# Side-chain changes in a minibinder for an isochorismatase-like protein

The target is an isochorismatase-like domain-containing protein from Actinomycetes.

Target sequence: MSRTALLSMDHQVANLAHVPDGYLSAAGRALETARAAEIPVVHVVLRLRPGHVDVHPRNKIFGALPSGLFTEDDPNAAIHPDLAPRGDEIVVAKNRVSAFAGNNLQQILAAQDIDHLVLTGIATSGIVLSTALQAADLDYGVTVLSDACADPDPALHNTLLTQLLNRRGDVATTKEWAETLTPGA

Starting minibinder sequence: MSEEKKEVKKALLELLKLVDEGKSEEFAKKFVEKFKDLAVKLVLDVMVDVFKDKGVVSSEEGRKKALEDLYEAAKGTPLNPLIVFFLMFY

In silico complex, binder last:
Amino acid sequence: MSRTALLSMDHQVANLAHVPDGYLSAAGRALETARAAEIPVVHVVLRLRPGHVDVHPRNKIFGALPSGLFTEDDPNAAIHPDLAPRGDEIVVAKNRVSAFAGNNLQQILAAQDIDHLVLTGIATSGIVLSTALQAADLDYGVTVLSDACADPDPALHNTLLTQLLNRRGDVATTKEWAETLTPGA
Amino acid sequence: MSEEKKEVKKALLELLKLVDEGKSEEFAKKFVEKFKDLAVKLVLDVMVDVFKDKGVVSSEEGRKKALEDLYEAAKGTPLNPLIVFFLMFY
């Protein structure tokens, strides 16, 4: 029996500074769709330890970030209120690009018998790509919600969705995905 | 591009000359002084247009330093989350 979780990824204030018009509404609809269908929601956030002690300076993305950025007390790292966790929804911190990096997400999903992941988040070429590829290699079914993912490079976003991610899982709009959950309603 | 965006872009490109001169801290202070009271969306749109060109600053080290100095200078202004976005994605 297949069981799905929705991963709402990197929806933190700073990461949402440049998104397509309507993105917050689309990502919000994905959350409400999951909640209405009683699909578990897991929020994934970037969080680095104080002083960035968990990052080697050689890391091209994370190694030169200003001190204090994306630590627990950093307001830039707060989940955007429009996409905030509700009830007992789990929040998992990661410390690299993939949702699976530096945490127990895999154990959380296994404990709930999850075998399919619906991915939303920022950026398409970052956490979405890295997580989708890793999830596929871990034998998860993967669905990427094309309107609830975004990238600073719209051409790259489109290319990844139409030429790569569609070969590792399904690509659907939030509306199309919602229709699979209530086909006779 | 709107005329307002063209004016902001011209000002930003002029300021970026300071980065190539090794005056990144001066660049950052002048950036914040000049742009902090503008609509964040306007500044964002211009920054996206300018920084998509990796050669806008003559070296990668200079470009990175410029963004780091902007982050420090923009603390406490509406521009700060915008600068963090660029640190993460550009």

All structures and outcomes here are computer predictions, with nothing measured at the bench.

Variant 1. Introduced into the starting binder, p.Glu72Ala produces no net change in predicted binding to the target. Glu72, on the binder's fourth helix, only grazes the target's Pro66, and alanine has no lasting contact at all. A carboxylate has little to offer a proline ring, which may be why it is not missed. The starting design remains the current lead.

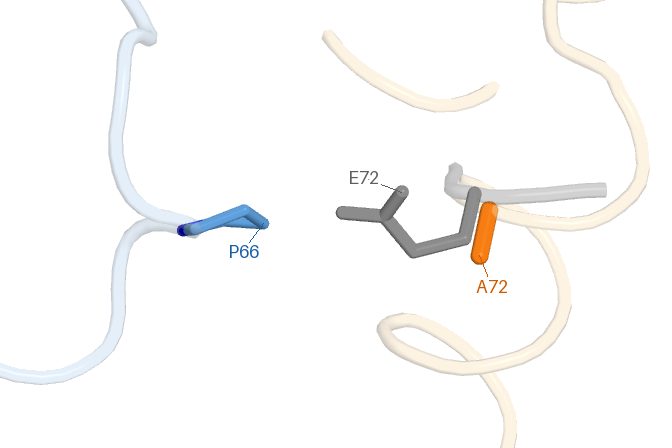
The binder's p.Glu72Ala beside target Pro66, with the old side chain in gray, the new one in orange and the target in blue. Each close-up shows one of several predicted models, with close polar atoms joined by dashes; the discussion ignores those that don't recur across predictions.

Variant 2. The predicted binding verdict on p.Val84Leu is much worse. Val84, on the binder's fifth helix, nestles against the target's Ala14, Leu69, Phe70 and Asn76, a largely hydrophobic patch. With leucine there, the binder cannot be placed reliably on the target, so there are no new contacts to read. Leucine is also hydrophobic but reaches farther from the backbone, which suggests that the problem is a lack of room. The current lead keeps Val84.

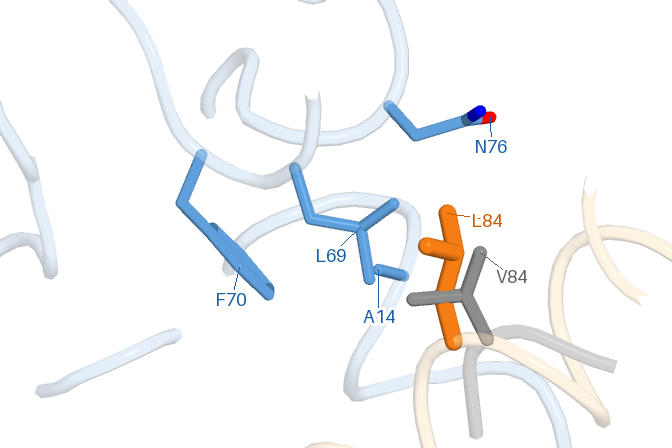
The binder's p.Val84Leu with target Ala14, Leu69, Phe70 and Asn76.

Variant 3. If you make p.Leu44Thr in this binder, predicted binding goes up. Position 44 lies on the third helix, and both leucine and threonine rest against the target's His18. A shorter, more polar side chain might sit more comfortably beside the histidine ring in this particular design, but the contact is unchanged and does not itself explain the gain. The Thr44 design becomes the current lead.

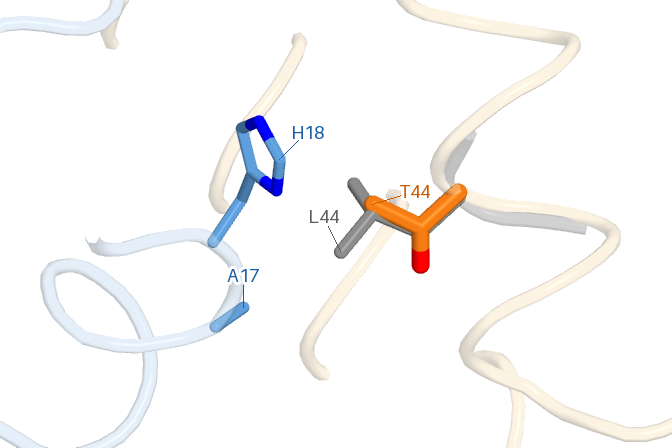
The binder's p.Leu44Thr beside target Ala17 and His18.

Variant 4. Introduced into the current lead, p.Val84Ile produces a loss in modelled binding. Isoleucine meets the same target residues as valine: Ala14, Leu69, Phe70 and Asn76. It keeps valine's branching near the backbone and adds just one carbon, yet that carbon finds no new partner. Taken with the leucine result, this points to a tight space where extra bulk gets in the way. The mutation is dropped.

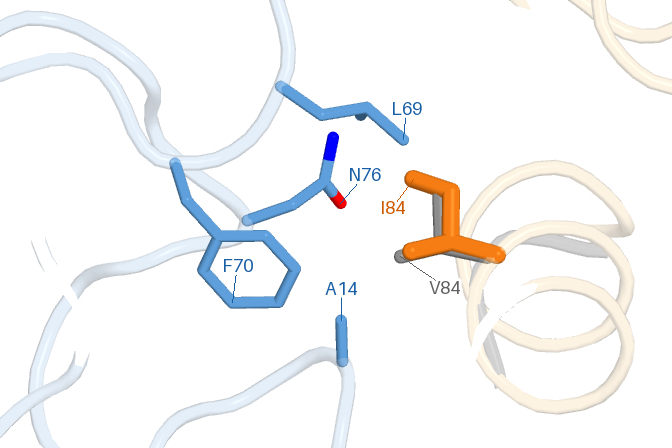
The binder's p.Val84Ile among target Ala14, Leu69, Phe70 and Asn76.

Variant 5. For p.Ala66Met, the computed binding verdict is steady. Position 66 is on the binder's fourth helix, and neither alanine nor the much longer methionine keeps up any contact with the target. Added hydrophobic surface presumably does nothing for the interface when it has no target surface to cover. The current lead retains Ala66.

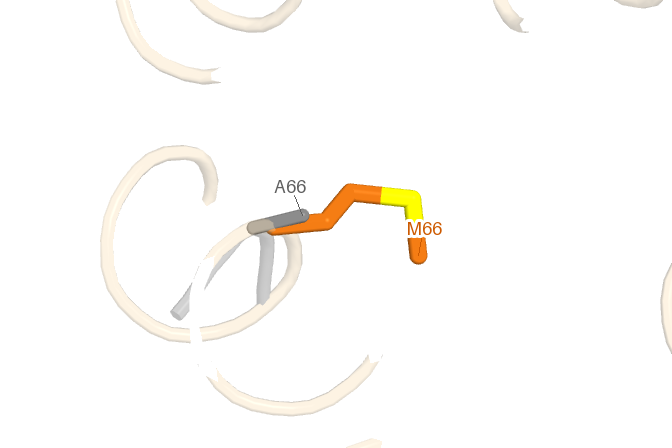
The binder's p.Ala66Met, with no target residue near enough to draw.

Variant 6. Make p.Glu60Gln in the binder, and predicted binding stays put. Glu60, on the fourth helix, brushes a target lysine that happens to share its number, Lys60. Glutamine has a similar shape without the negative charge, and it loses even that light touch. Opposite charges can attract usefully, but this pair seems too loosely engaged to matter. Glu60 stays.

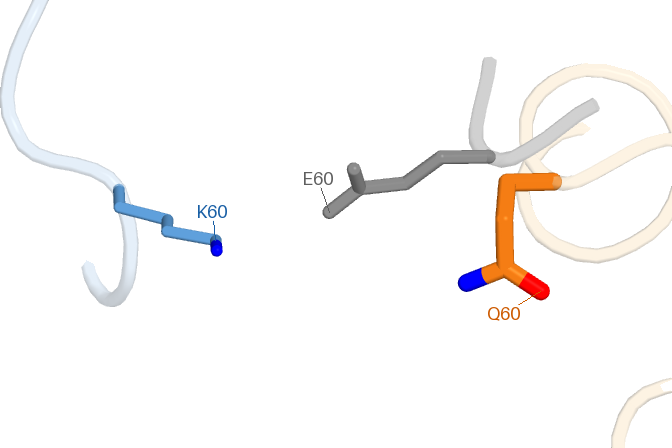
The binder's p.Glu60Gln near target Lys60.

Variant 7. Placed in the current lead, p.Val84Ala produces a gain in predicted binding. Alanine still touches the target's Leu69 and Asn76 but gives up valine's contacts with Ala14 and Phe70. Meanwhile the binder's Leu87, about one turn along the fifth helix, gains a contact with target Leu69. A plausible reading is that the smaller side chain lets the helix settle better against the target, which would also fit the losses with leucine and isoleucine. A residue can touch less while the interface as a whole improves. Ala84 joins Thr44 in the current lead.

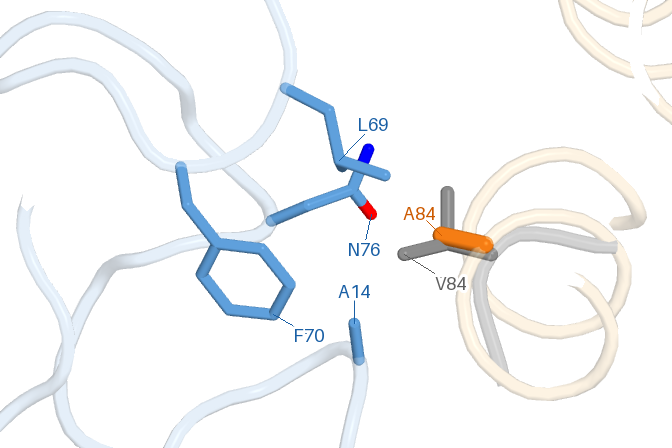
The binder's p.Val84Ala with target Ala14, Leu69, Phe70 and Asn76.

Variant 8. The modelled binding verdict on p.Thr44Leu, which restores the starting residue, is about the same. Leucine lies against the target's His18, as threonine does. Elsewhere in the binder, Lys41 picks up a contact with that histidine, Val48 loses its own, and Leu87 parts from target Leu69. Threonine's earlier advantage does not show now that Ala84 is present, so the choice between these two residues appears to depend on the rest of the interface. The current lead keeps Thr44.

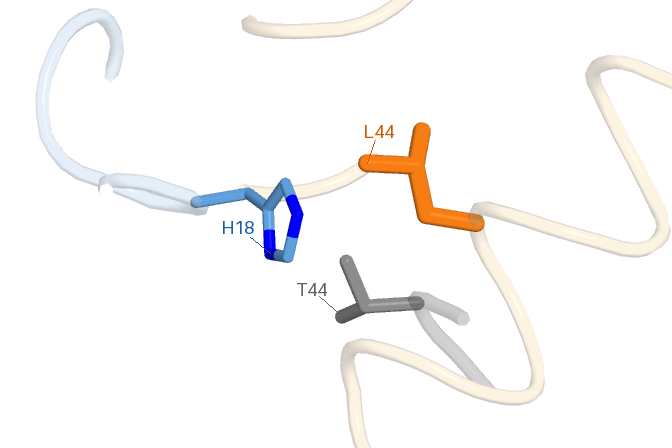
The binder's p.Thr44Leu beside target His18.

Variant 9. If you make p.Glu68Arg, computed binding to the target goes up. Glu68, on the binder's fourth helix, only skims the target's Ala64 and Pro66, whereas arginine settles against Pro66. The mutation reverses a charge, but no salt bridge appears. The benefit more likely comes from reach, since arginine's long hydrocarbon stem and flat tip are both suited to lying on a proline ring. Arg68 is carried forward with Thr44 and Ala84.

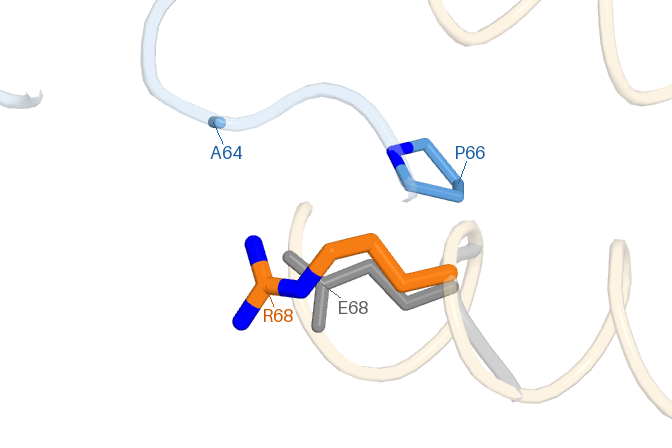
The binder's p.Glu68Arg near target Ala64 and Pro66.

Variant 10. Introduced into the current lead, p.Phe85Tyr produces no net change in expected binding. Phe85, on the fifth helix, lies against the target's Asn15, Ala17, His18 and Pro152. Tyrosine keeps the Asn15, Ala17 and His18 contacts and adds a hydrogen bond to the His18 backbone, but it loses Pro152. The new bond and the lost packing may roughly cancel, and either aromatic ring seems to serve here. Phe85 is retained.

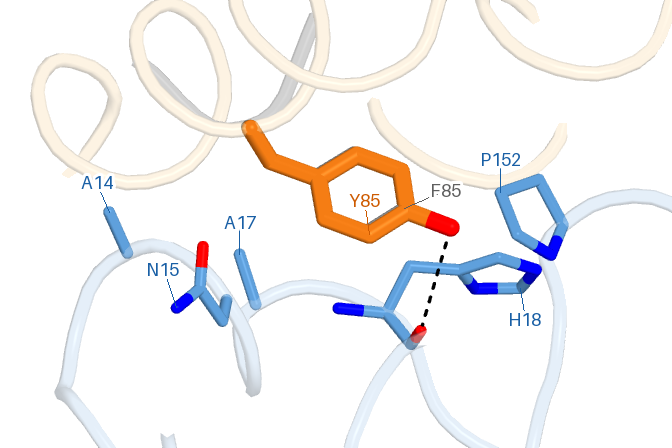
The binder's p.Phe85Tyr with target Ala14, Asn15, Ala17, His18 and Pro152.

Variant 11. For p.Glu7Lys, the predicted binding verdict is unchanged. Position 7 sits on the binder's first helix, where neither glutamate nor lysine has a persistent partner on the target. Even a full charge reversal seems to go unnoticed at a site outside the interface. The current lead keeps Glu7.

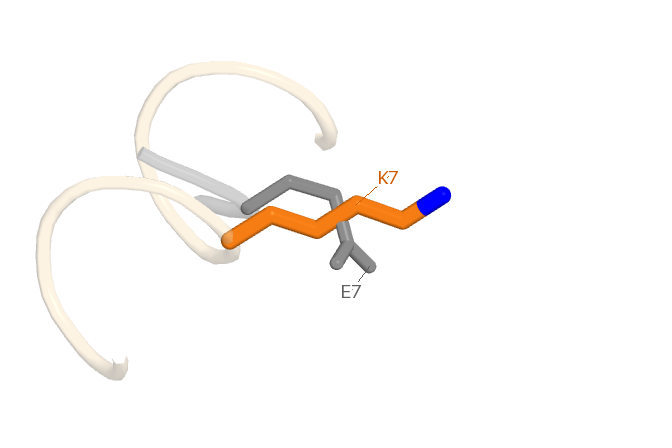
The binder's p.Glu7Lys, with no target residue close enough to show.

Variant 12. Make p.Thr44Gly in this binder, and modelled binding goes up. Threonine rests on the target's His18, while glycine, having no side chain, hardly reaches it. Other binder residues take over: Asp45 now hydrogen-bonds to His18 through both its backbone and its side chain, and Leu82 packs against the same histidine. In exchange, binder Val48 loses His18 and binder Phe85 loses target Ala17. Glycine usually costs a helix some stability, but here it probably clears space that both threonine and leucine occupy, letting the histidine reach better partners. The current lead now carries Gly44, Arg68 and Ala84.

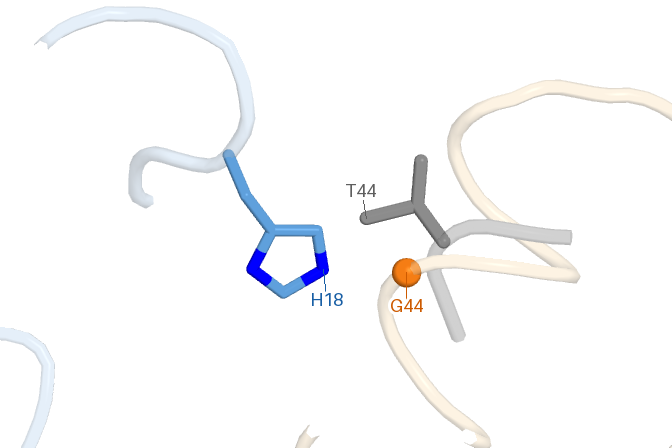
The binder's p.Thr44Gly beside target His18.

Variant 13. Added to the current lead, p.Lys41Ile produces no net change in predicted binding. Lys41, on the third helix, makes only glancing contact with the target's His18 and Asp21, and isoleucine just grazes His18. The binder's Phe85 regains its contact with target Ala17, to no evident benefit. Since a charged and a hydrophobic side chain do about equally well, position 41 looks peripheral. Lys41 stays.

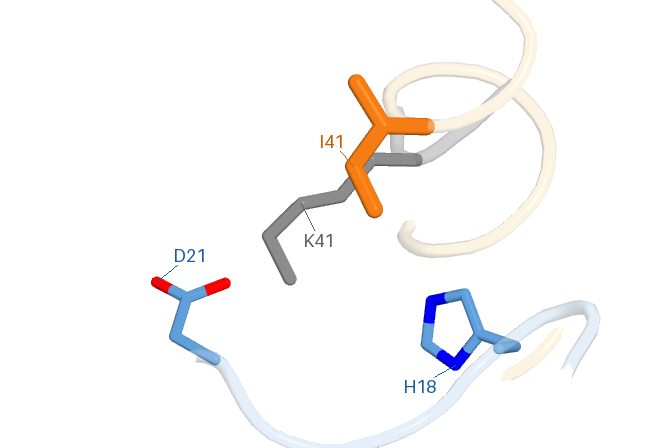
The binder's p.Lys41Ile near target His18 and Asp21.

Variant 14. The computed binding verdict on p.Tyr90Phe is steady. This residue sits in a loop at the binder's C-terminus, and either ring leans on the target's Pro152, which suggests that tyrosine's hydroxyl is dispensable. A salt bridge also appears between binder Glu60 and target Lys60 without lifting the result, in keeping with the indifference to p.Glu60Gln. The current lead keeps Tyr90.

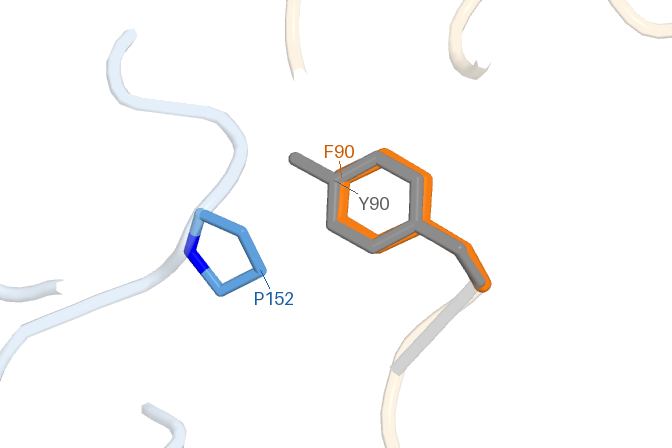
The binder's p.Tyr90Phe beside target Pro152.

Variant 15. If you make p.Asp45Glu, predicted binding stays put. Asp45, on the binder's third helix, holds the target's His18 through backbone and side-chain hydrogen bonds. Glutamate, with the same charge and one more carbon, loses those bonds and packs against the histidine instead. The packing may make up the difference, so the aspartate's hydrogen bonds should not be taken as the whole reason for the gain with Gly44. Asp45 is retained.

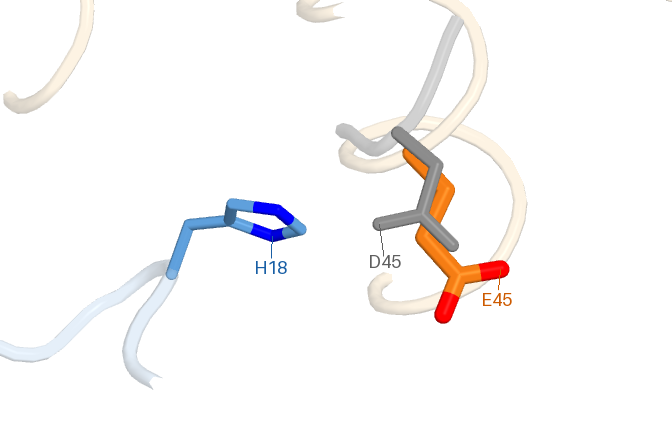
The binder's p.Asp45Glu beside target His18.

The best design of the series is variant 12, which differs from the start by p.Leu44Gly + p.Glu68Arg + p.Val84Ala. Its predicted binding is far better than that of the starting design, and its interface is modelled with confidence.

Final minibinder sequence: MSEEKKEVKKALLELLKLVDEGKSEEFAKKFVEKFKDLAVKLVGDVMVDVFKDKGVVSSEEGRKKALRDLYEAAKGTPLNPLIAFFLMFY

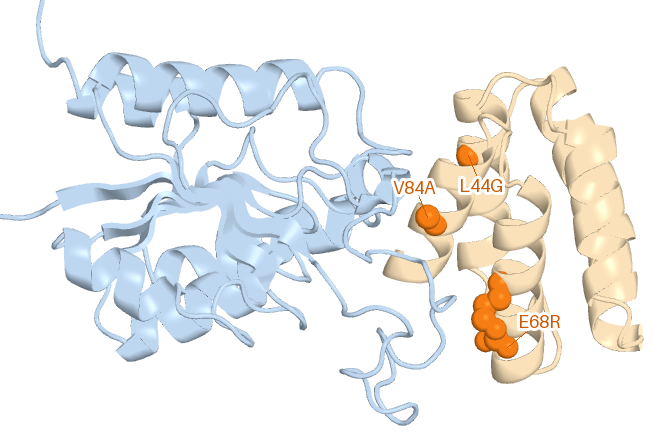
The whole final complex, with the target in pale blue, the binder in pale orange and the side chains that differ from the start as orange spheres.

Against this target, the predictions favor a largely hydrophobic face on the binder's fifth helix. Along it, Pro81 meets target Val13, Phe85 meets target Asn15, His18 and Pro152, and Leu87 meets target Pro66 and Leu69. Binder Met88 reaches the target's Leu46, Leu65 and Phe70, while Phe89 covers the target's Asn15, Ile122, Ala123 and Pro152. At either end of this stretch, binder Asn80 hydrogen-bonds to target Asn76 and binder Tyr90 rests on target Pro152. Phenylalanine and tyrosine do about equally well at positions 85 and 90. The other residues are not varied here, so the case for them rests on modelled contacts alone.

Within that face, the predictions favor a small side chain at binder position 84, opposite target Leu69: alanine does better than valine. They also favor leaving room around the target's His18, with glycine at binder position 44, Leu82 alongside the histidine, and either aspartate or glutamate at position 45. At the target's Pro66 they favor more reach, with arginine at binder position 68 joining Tyr71 against the ring.

The main thing to avoid is bulk at binder position 84, where isoleucine weakens predicted binding and leucine weakens it greatly. The substitutions tried at binder positions 7, 41, 60, 66 and 72, which touch the target lightly or not at all, make little predicted difference.